Side-chain requirements of a nanobody against a cro/C1-type helix-turn-helix protein

A leucine on a target helix is the most distinctive residue of this site, touched by two loops of the starting nanobody. The target is a bacterial HTH cro/C1-type domain-containing protein. All structures and binding effects described here are computed, and none has been measured.

Target sequence: MHLKKIIQLVKDRRESLQVTQEALAELSGVGLRTLKQFESGKGNPTLSTVQHIADALGMEVTLTIKDLRTDQ

Starting nanobody: QVKLEESGGGLVQAGGSLRLSCAASERISSNYPPAWFRQAPGAEREFVAVIMGSRDRTYYADSVKGRFTISRDNAKVTVYLQMNNLKREDTAVYFCAVNVGGAPFIRAEFVDYWGQGTQVTVSS

The two are predicted to dock like this:
């Protein structure tokens, strides 16, 4: 999954829950500036940072094996 | 099924303290963040505090920051609200709340399960 897509999913989830960036920073333990940079696409977040943000939103970061059988 | 039961409410003088407890019928995991809400007479239910994640991160309404502390026991079965320096404005029915989807919820419409409520009355 491209980082841009991950950012959009996180932002959409936060907004749908009507959680402010300030609240998310406190709940995730990620600094407010880092969170703002993440959501703006300006940061280079570590996987740990993404996992902390996702966890605070009731989301999970996972990997899936590609299914090469489904092209038709 | 999640069933929630609050206790610890009562009458207390302004400046005093109370500790509320909420017992769940099943273990509240790090993915089922418990919260406290309150409802003053004639008002809608308002957010007070939430604790979530494996690191027990917390968030508080501005009106209670520095005075209230949400916590939970090591088994994550019981959630607490320590209320210090109580004010008349804190008079309300206090509700324990859970969202089983694991989302943080600062808004009452996202709550899946409510407790019955416990009355806190602060006299001057």
């Amino acid at each position: 999954m491209h980082l841009k897509k991950i950012i959009q999913l996180v932002k959409d989830r936060r907004e749908s829950l009507q959680v402010t960036q300030e609240a998310l920073a406190e709940l995730s333990g990620v600094g407010l500036r880092t969170l703002k940079q993440f959501e703006s696409g300006k940061g280079n977040p570590t996987l740990s940072t993404v996992q902390h943000i996702a966890d605070a939103l009731g989301m999970e970061v996972t990997l899936t094996i590609k299914d090469l059988r489904t092209d038709q | 099924q999640v069933k929630l039961e609050e206790s610890g409410g009562g009458l207390v003088q302004a400046g005093g303290s109370l500790r509320l407890s909420c017992a769940a019928s099943e273990r509240i995991s790090s993915n089922y963040p418990p919260a406290w809400f309150r409802q003053a007479p004639g008002a809608e239910r308002e957010f007070v505090a939430v604790i979530m994640g494996s690191r027990d991160r917390t968030y508080y309404a501005d009106s209670v920051k520095g005075r209230f502390t949400i916590s939970r026991d090591n088994a994550k079965v019981t959630v607490y609200l320590q209320m210090n320096n109580l004010k008349r404005e804190d008079t309300a029915v206090y509700f324990c709340a859970v969202n089983v989807g694991g989302a943080p919820f600062i808004r009452a419409e996202f709550v899946d399960y409510w407790g019955q409520g416990t009355q806190v009355t602060v006299s001057s």

Numbering is sequential along each chain and follows no antibody scheme. The leucine, target L27, forms a nonpolar patch with L17, A23, A56 and L57. The binder covers it with M52, R57 and Y59 from CDR2 and A103, P104 and F110 from CDR3. Binder R107 hydrogen-bonds to target Q18, and framework K65 forms a salt bridge with target E26. Every substitution is made in the binder and judged against the current lead, initially the starting nanobody.

A103P+I106K appears strongly detrimental to predicted binding. In CDR3, A103 rests on target L17 and I106 grazes target A23, but the variant has no reliable pose. Proline may constrain the loop and lysine brings charge near a nonpolar surface; their effects cannot be separated.

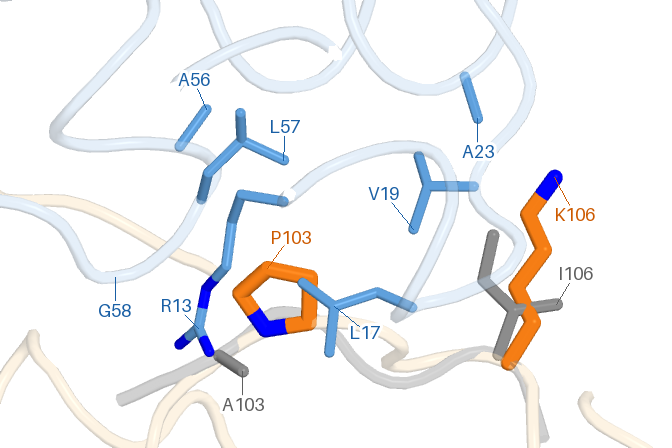
A103P+I106K laid onto the earlier pose near target L17 and A23, with old side chains gray, new ones orange and target residues blue. Here and below, any dashes link polar atoms that lie close in one sampled model; some don't hold up in repeat predictions, and the text doesn't count them.

The short version for I106E is that much worse binding is predicted. The isoleucine only brushes target A23, and with glutamate the complex cannot be placed confidently. So light a contact hardly explains the loss, although charge may be costly here.

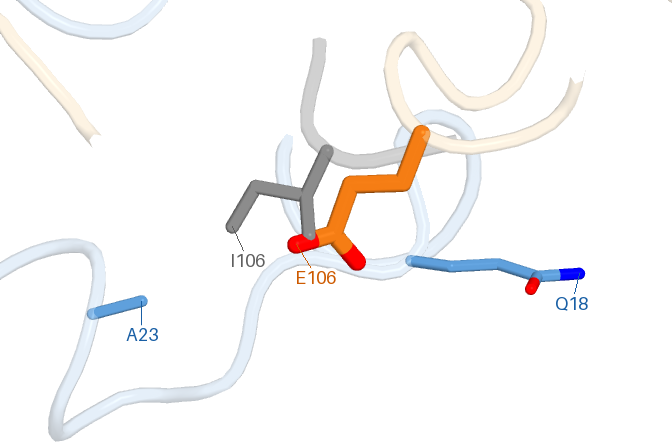
I106E with target Q18 and A23.

From what the model says, P104S+F110V likely diminishes binding. P104 lies against target L17, L27, A56 and L57, and F110 against L17. No dependable pose remains. Both replacements offer less nonpolar surface, so either could be responsible.

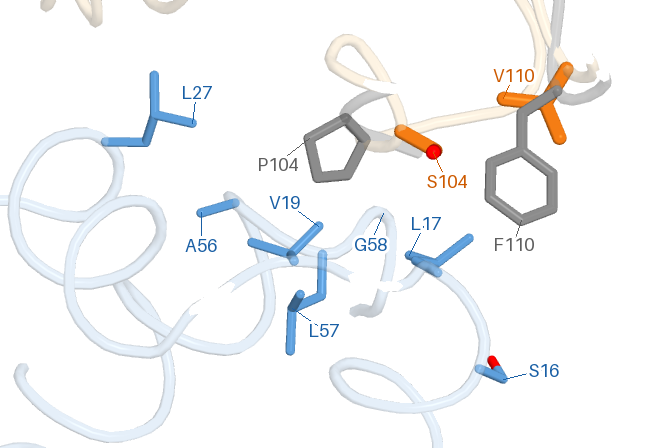
P104S+F110V with target L17, L27, A56 and L57.

The Y59G+R107S variant is expected to reduce binding sharply. It removes both the ring that covers target A23, E26 and L27 and the arginine that bonds to Q18. The resulting pose is uncertain, and this design alone cannot apportion the loss.

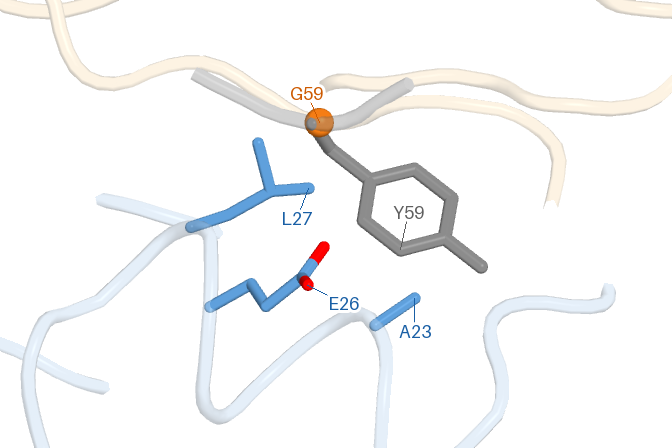
Y59G with target A23, E26 and L27.

Predicted affinity following A103V is maintained. Valine touches target L17 as alanine does, while neighbouring P104 loses its contact with that leucine. The position apparently has room for a branched side chain, but the current lead is kept.

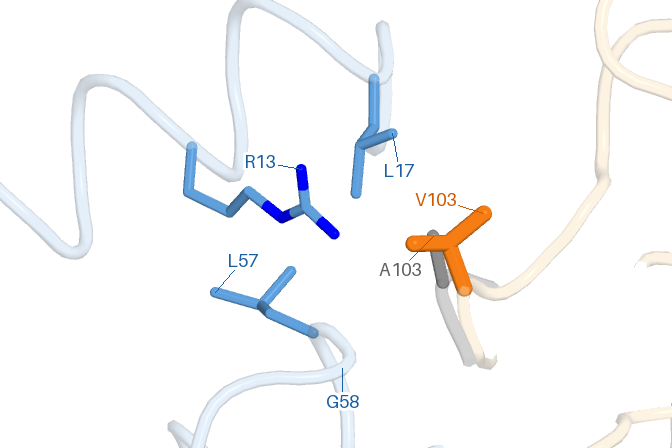
A103V with target R13, L17 and L57.

Modelled binding strength for Y59G alone is far below that of the current lead. Without the ring across target A23, E26 and L27, no convincing complex forms. This substitution is sufficient for a large loss even with R107 present, which suggests that the tyrosine is an anchor.

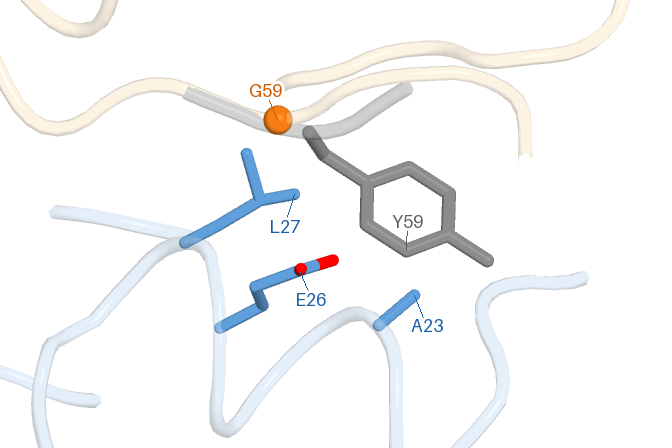
Y59G with target A23, E26 and L27.

R57D+P104K appears highly detrimental to computed binding. R57 normally bonds to the backbone of target E26 and leans on L27, while P104 occupies the nonpolar patch. The variant lacks a trustworthy pose. An acid near E26 and a lysine among leucines are both plausible liabilities.

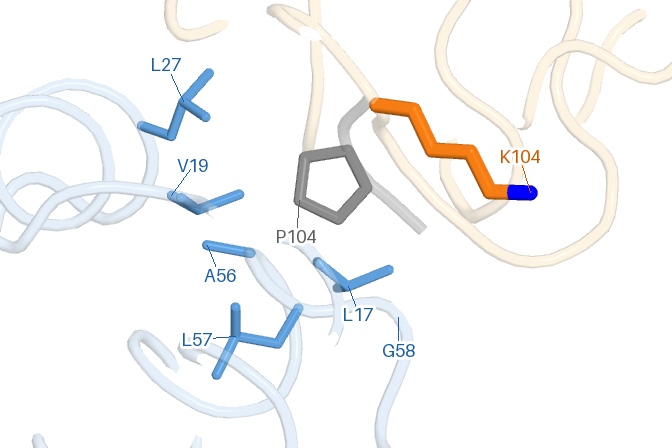
P104K laid onto the earlier pose, with target L17, L27, A56 and L57.

For Y59E, the prediction is much worse binding. The ring's packing on target A23, E26 and L27 gives way to an unresolved pose. Glutamate could repel E26, but since glycine also fares badly, loss of the broad aromatic surface is the simpler inference.

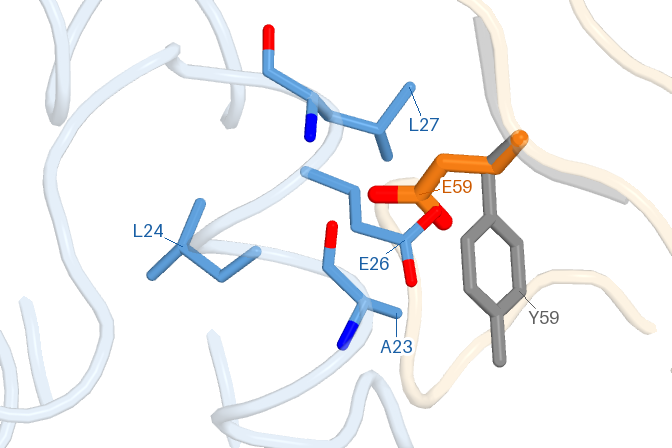
Y59E laid onto the earlier pose, with target A23, E26 and L27.

According to the model, R57K likely has no effect on binding. Lysine gives up the hydrogen bond to the target E26 backbone, yet keeps contact with L27 and reaches G29. That bond seems dispensable when a long, basic side chain remains. The current lead is unchanged.

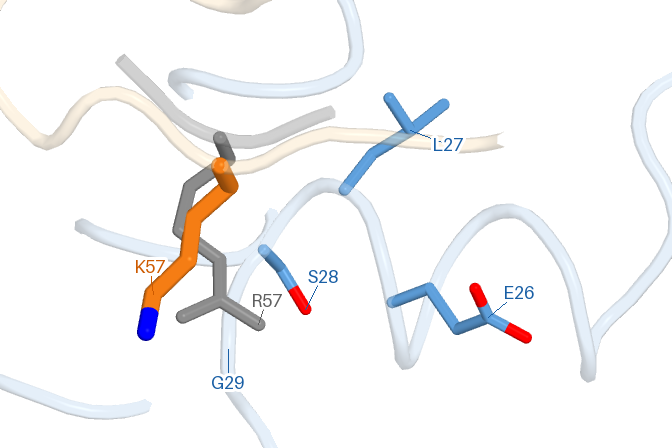
R57K with target E26, L27 and G29.

What R57I+G101R does to predicted binding is reduce it. Isoleucine lacks the reach and charge of R57 beside target E26 and L27. In CDR3, arginine replaces a glycine that just grazes target R13, possibly bringing like charges together. With no firm pose, neither explanation can be preferred.

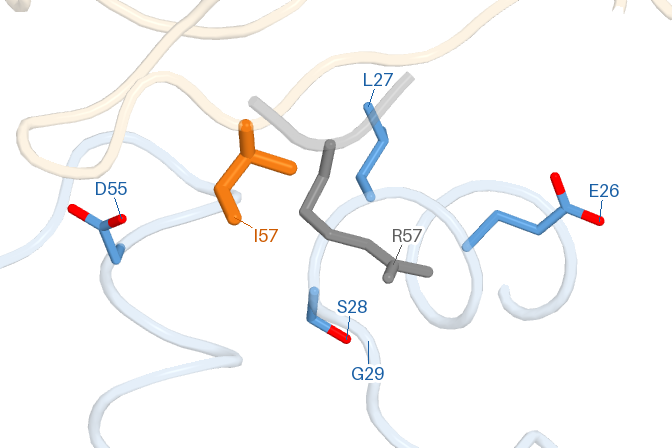
R57I with target E26, L27 and G29.

Computed affinity following V50A+I106F decreases greatly. V50 in CDR2 and I106 make only glancing contact with target L27 and A23, respectively, and the variant has no credible pose. A cavity at one position or crowding at the other is conceivable, but the contacts do not settle it.

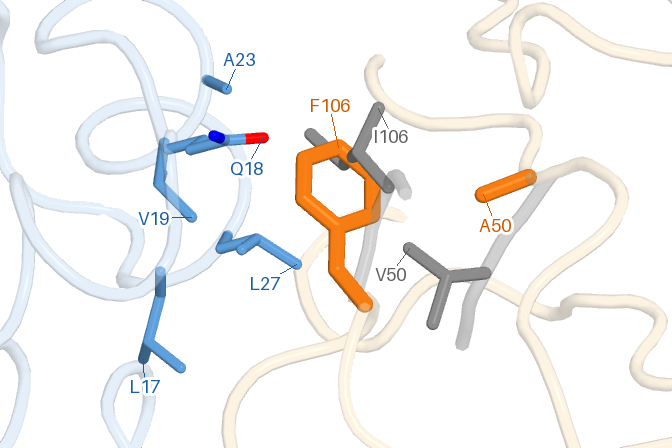
V50A+I106F with target L17, A23 and L27.

Predicted binding strength for M52R is higher than for the current lead. Methionine packs on target L27 and A56. Arginine keeps both contacts and adds a hydrogen bond to the L27 backbone and a salt bridge with target D55. It probably suits this border because its aliphatic stem covers the patch while its charged tip reaches polar partners.

Nearby, binder V50 settles onto target L27 and binder R57 meets G29. The gain comes despite R57 losing its bond to the E26 backbone and binder R55 losing its contacts with target S28 and H52. M52R becomes the current lead.

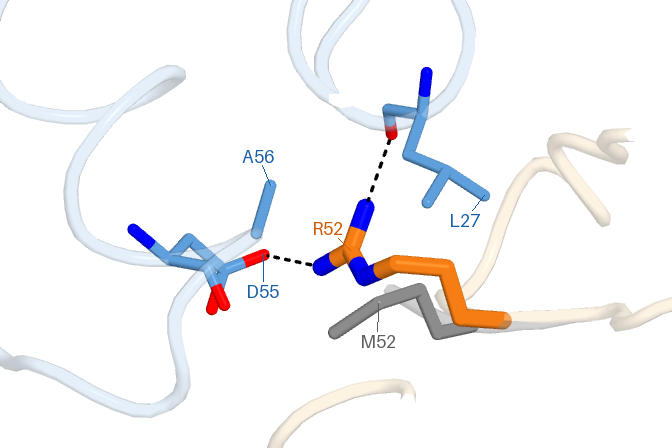
M52R with target L27, D55 and A56.

A103Y+P104A appears strongly beneficial to predicted binding. In the current lead, A103 touches target L17 and L57, and tyrosine meets the same pair with a larger side chain. P104 packs on target L27 and A56; alanine keeps the L27 contact and forms a backbone-to-backbone hydrogen bond with A56. Binder I106 also closes onto target A23, while R52 loses its packing on D55 but retains the salt bridge.

The ring may cover the leucines more fully, and removing proline frees a backbone NH for hydrogen bonding. Neither substitution is tested alone, so the credit belongs to the pair. Both are carried forward with M52R in the current lead.

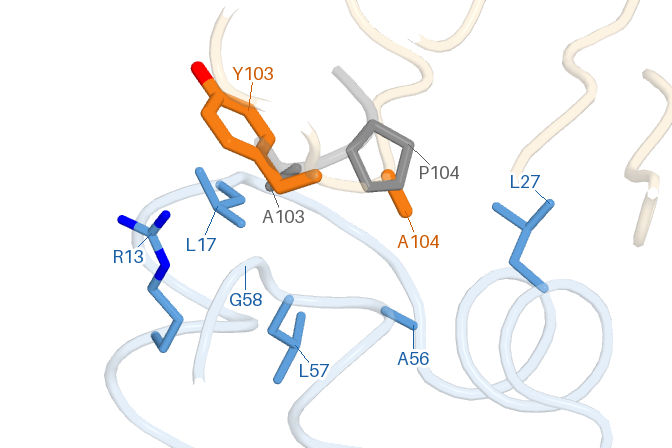
A103Y+P104A with target L17, L27, A56 and L57.

In short, G101S is expected to bind much worse. Neither glycine nor serine makes a lasting target contact here, though binder Y103 gains contact with target G58 and I106 leaves A23. An indirect effect is plausible, since glycine permits loop conformations that serine disfavors.

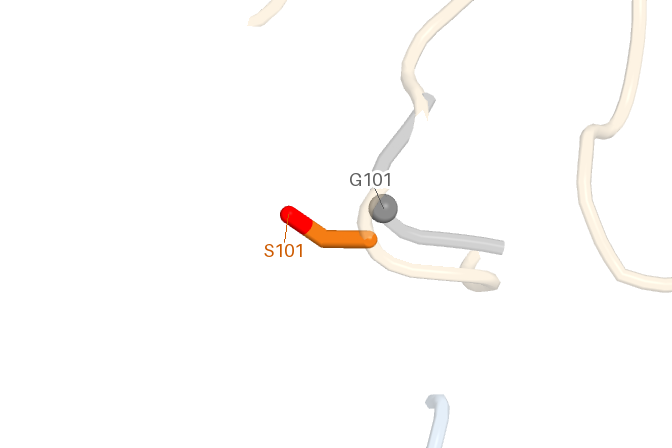
G101S, with no target residue close enough to be drawn.

The model indicates that N99Q+F110H likely diminishes binding severely. CDR3 position 99 makes no steady contact with either side chain. F110 touches target L17 and Q18 in the current lead, whereas histidine keeps only L17, and I106 again leaves A23. These modest changes do not readily explain so large a loss.

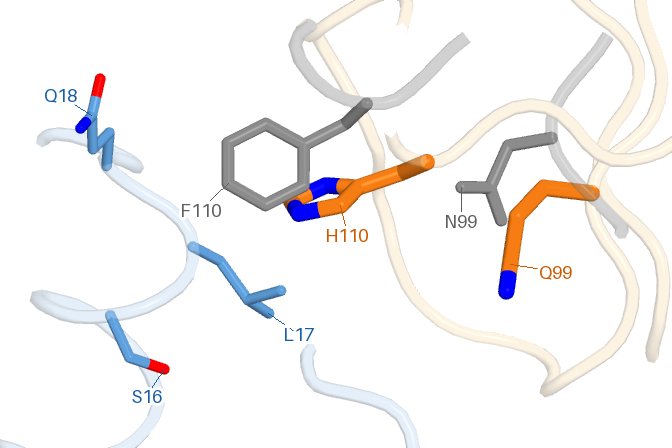
N99Q+F110H with target S16, L17 and Q18.

The I106T+F110H variant does essentially nothing to modelled binding. Threonine only skims target Q18 and A23, and histidine again keeps L17 without Q18. In this combination, neither close packing on A23 nor the phenylalanine's contact with Q18 seems necessary. The current lead is retained.

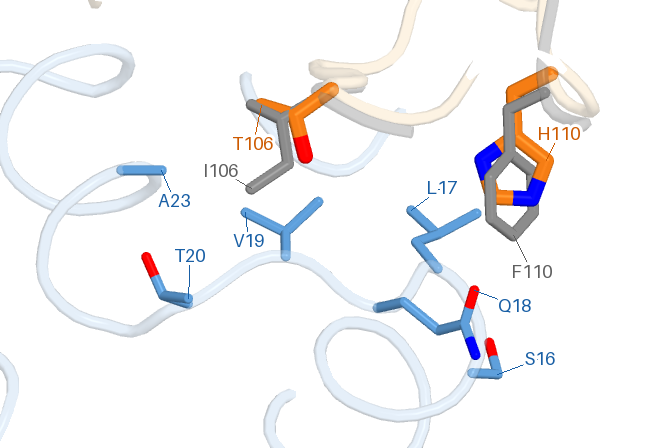
I106T+F110H with target L17, Q18 and A23.

Expected affinity following V100A+F110H falls steeply. Neither valine nor alanine at CDR3 position 100 holds a target contact. Histidine again touches only target L17, and I106 loses A23. Similar contact losses are tolerated in the preceding design, so altered loop support is possible, although V100A is not tested alone.

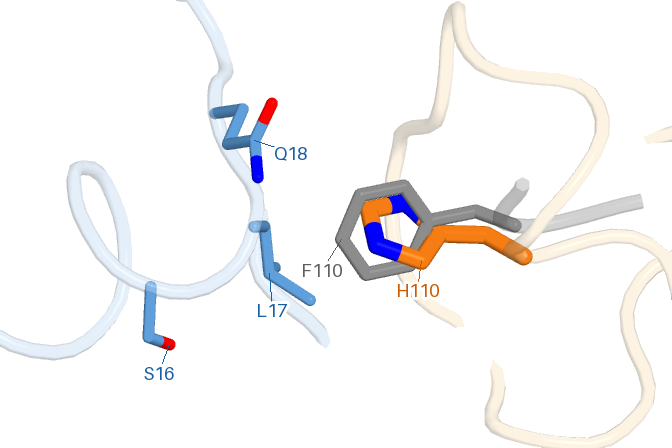
F110H with target S16, L17 and Q18.

Binding strength for I28L+F110H seems lower in the model than for the current lead. Binder position 28, in CDR1, has no persistent target contact before or after. The F110 contact with target Q18 and the I106 contact with A23 again disappear, leaving the cause unresolved between the two substitutions.

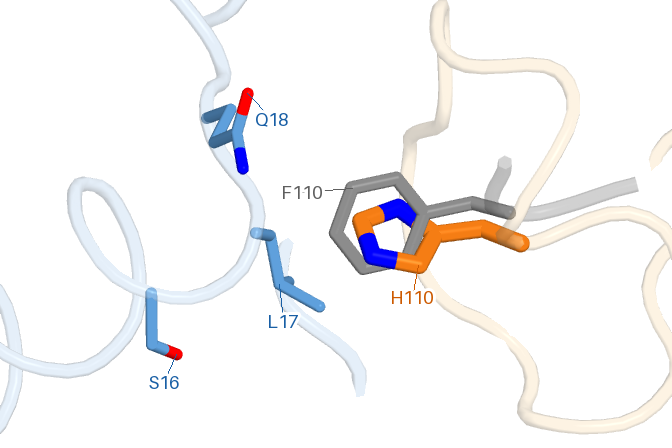
F110H beside target S16, L17 and Q18.

The best design overall is M52R+A103Y+P104A, which has a confidently modelled interface and is predicted to bind far better than the starting nanobody.

Final nanobody: QVKLEESGGGLVQAGGSLRLSCAASERISSNYPPAWFRQAPGAEREFVAVIRGSRDRTYYADSVKGRFTISRDNAKVTVYLQMNNLKREDTAVYFCAVNVGGYAFIRAEFVDYWGQGTQVTVSS

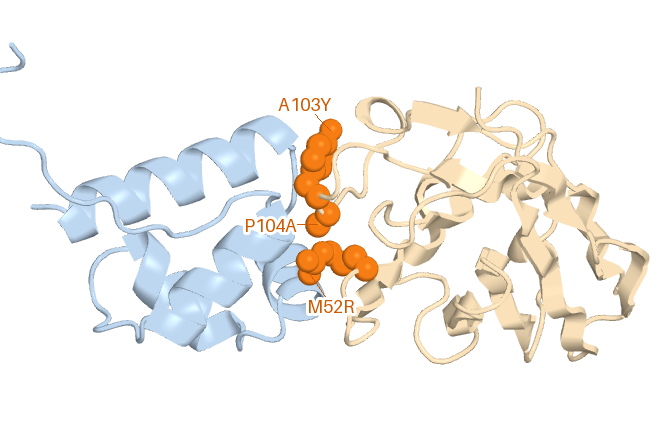
The whole final complex, with the target pale blue, the binder pale orange and side chains that differ from the start as orange spheres.

The predictions favor a binder that covers the target's leucine patch and forms polar bonds around its edge. In CDR2, this means tyrosine at 59 across target A23, E26 and L27, arginine at 52 reaching target D55, and arginine or lysine at 57. In CDR3, they favor Y103 together with A104, covering target L17, L57 and L27 and bonding to the A56 backbone. Binder R107 and K65 keep their bonds to target Q18 and E26, though their individual value is untested, as is the cost of binder D62 lying near the like-charged target E22.

The predictions disfavor glycine or glutamate at binder position 59, glutamate at 106 and serine at 101. Threonine at 106 with histidine at 110 is tolerated, but brings no gain. Binder I28, N99 and V100 are best left in place, since each paired design that changes one is predicted to bind worse, even though none steadily touches the target.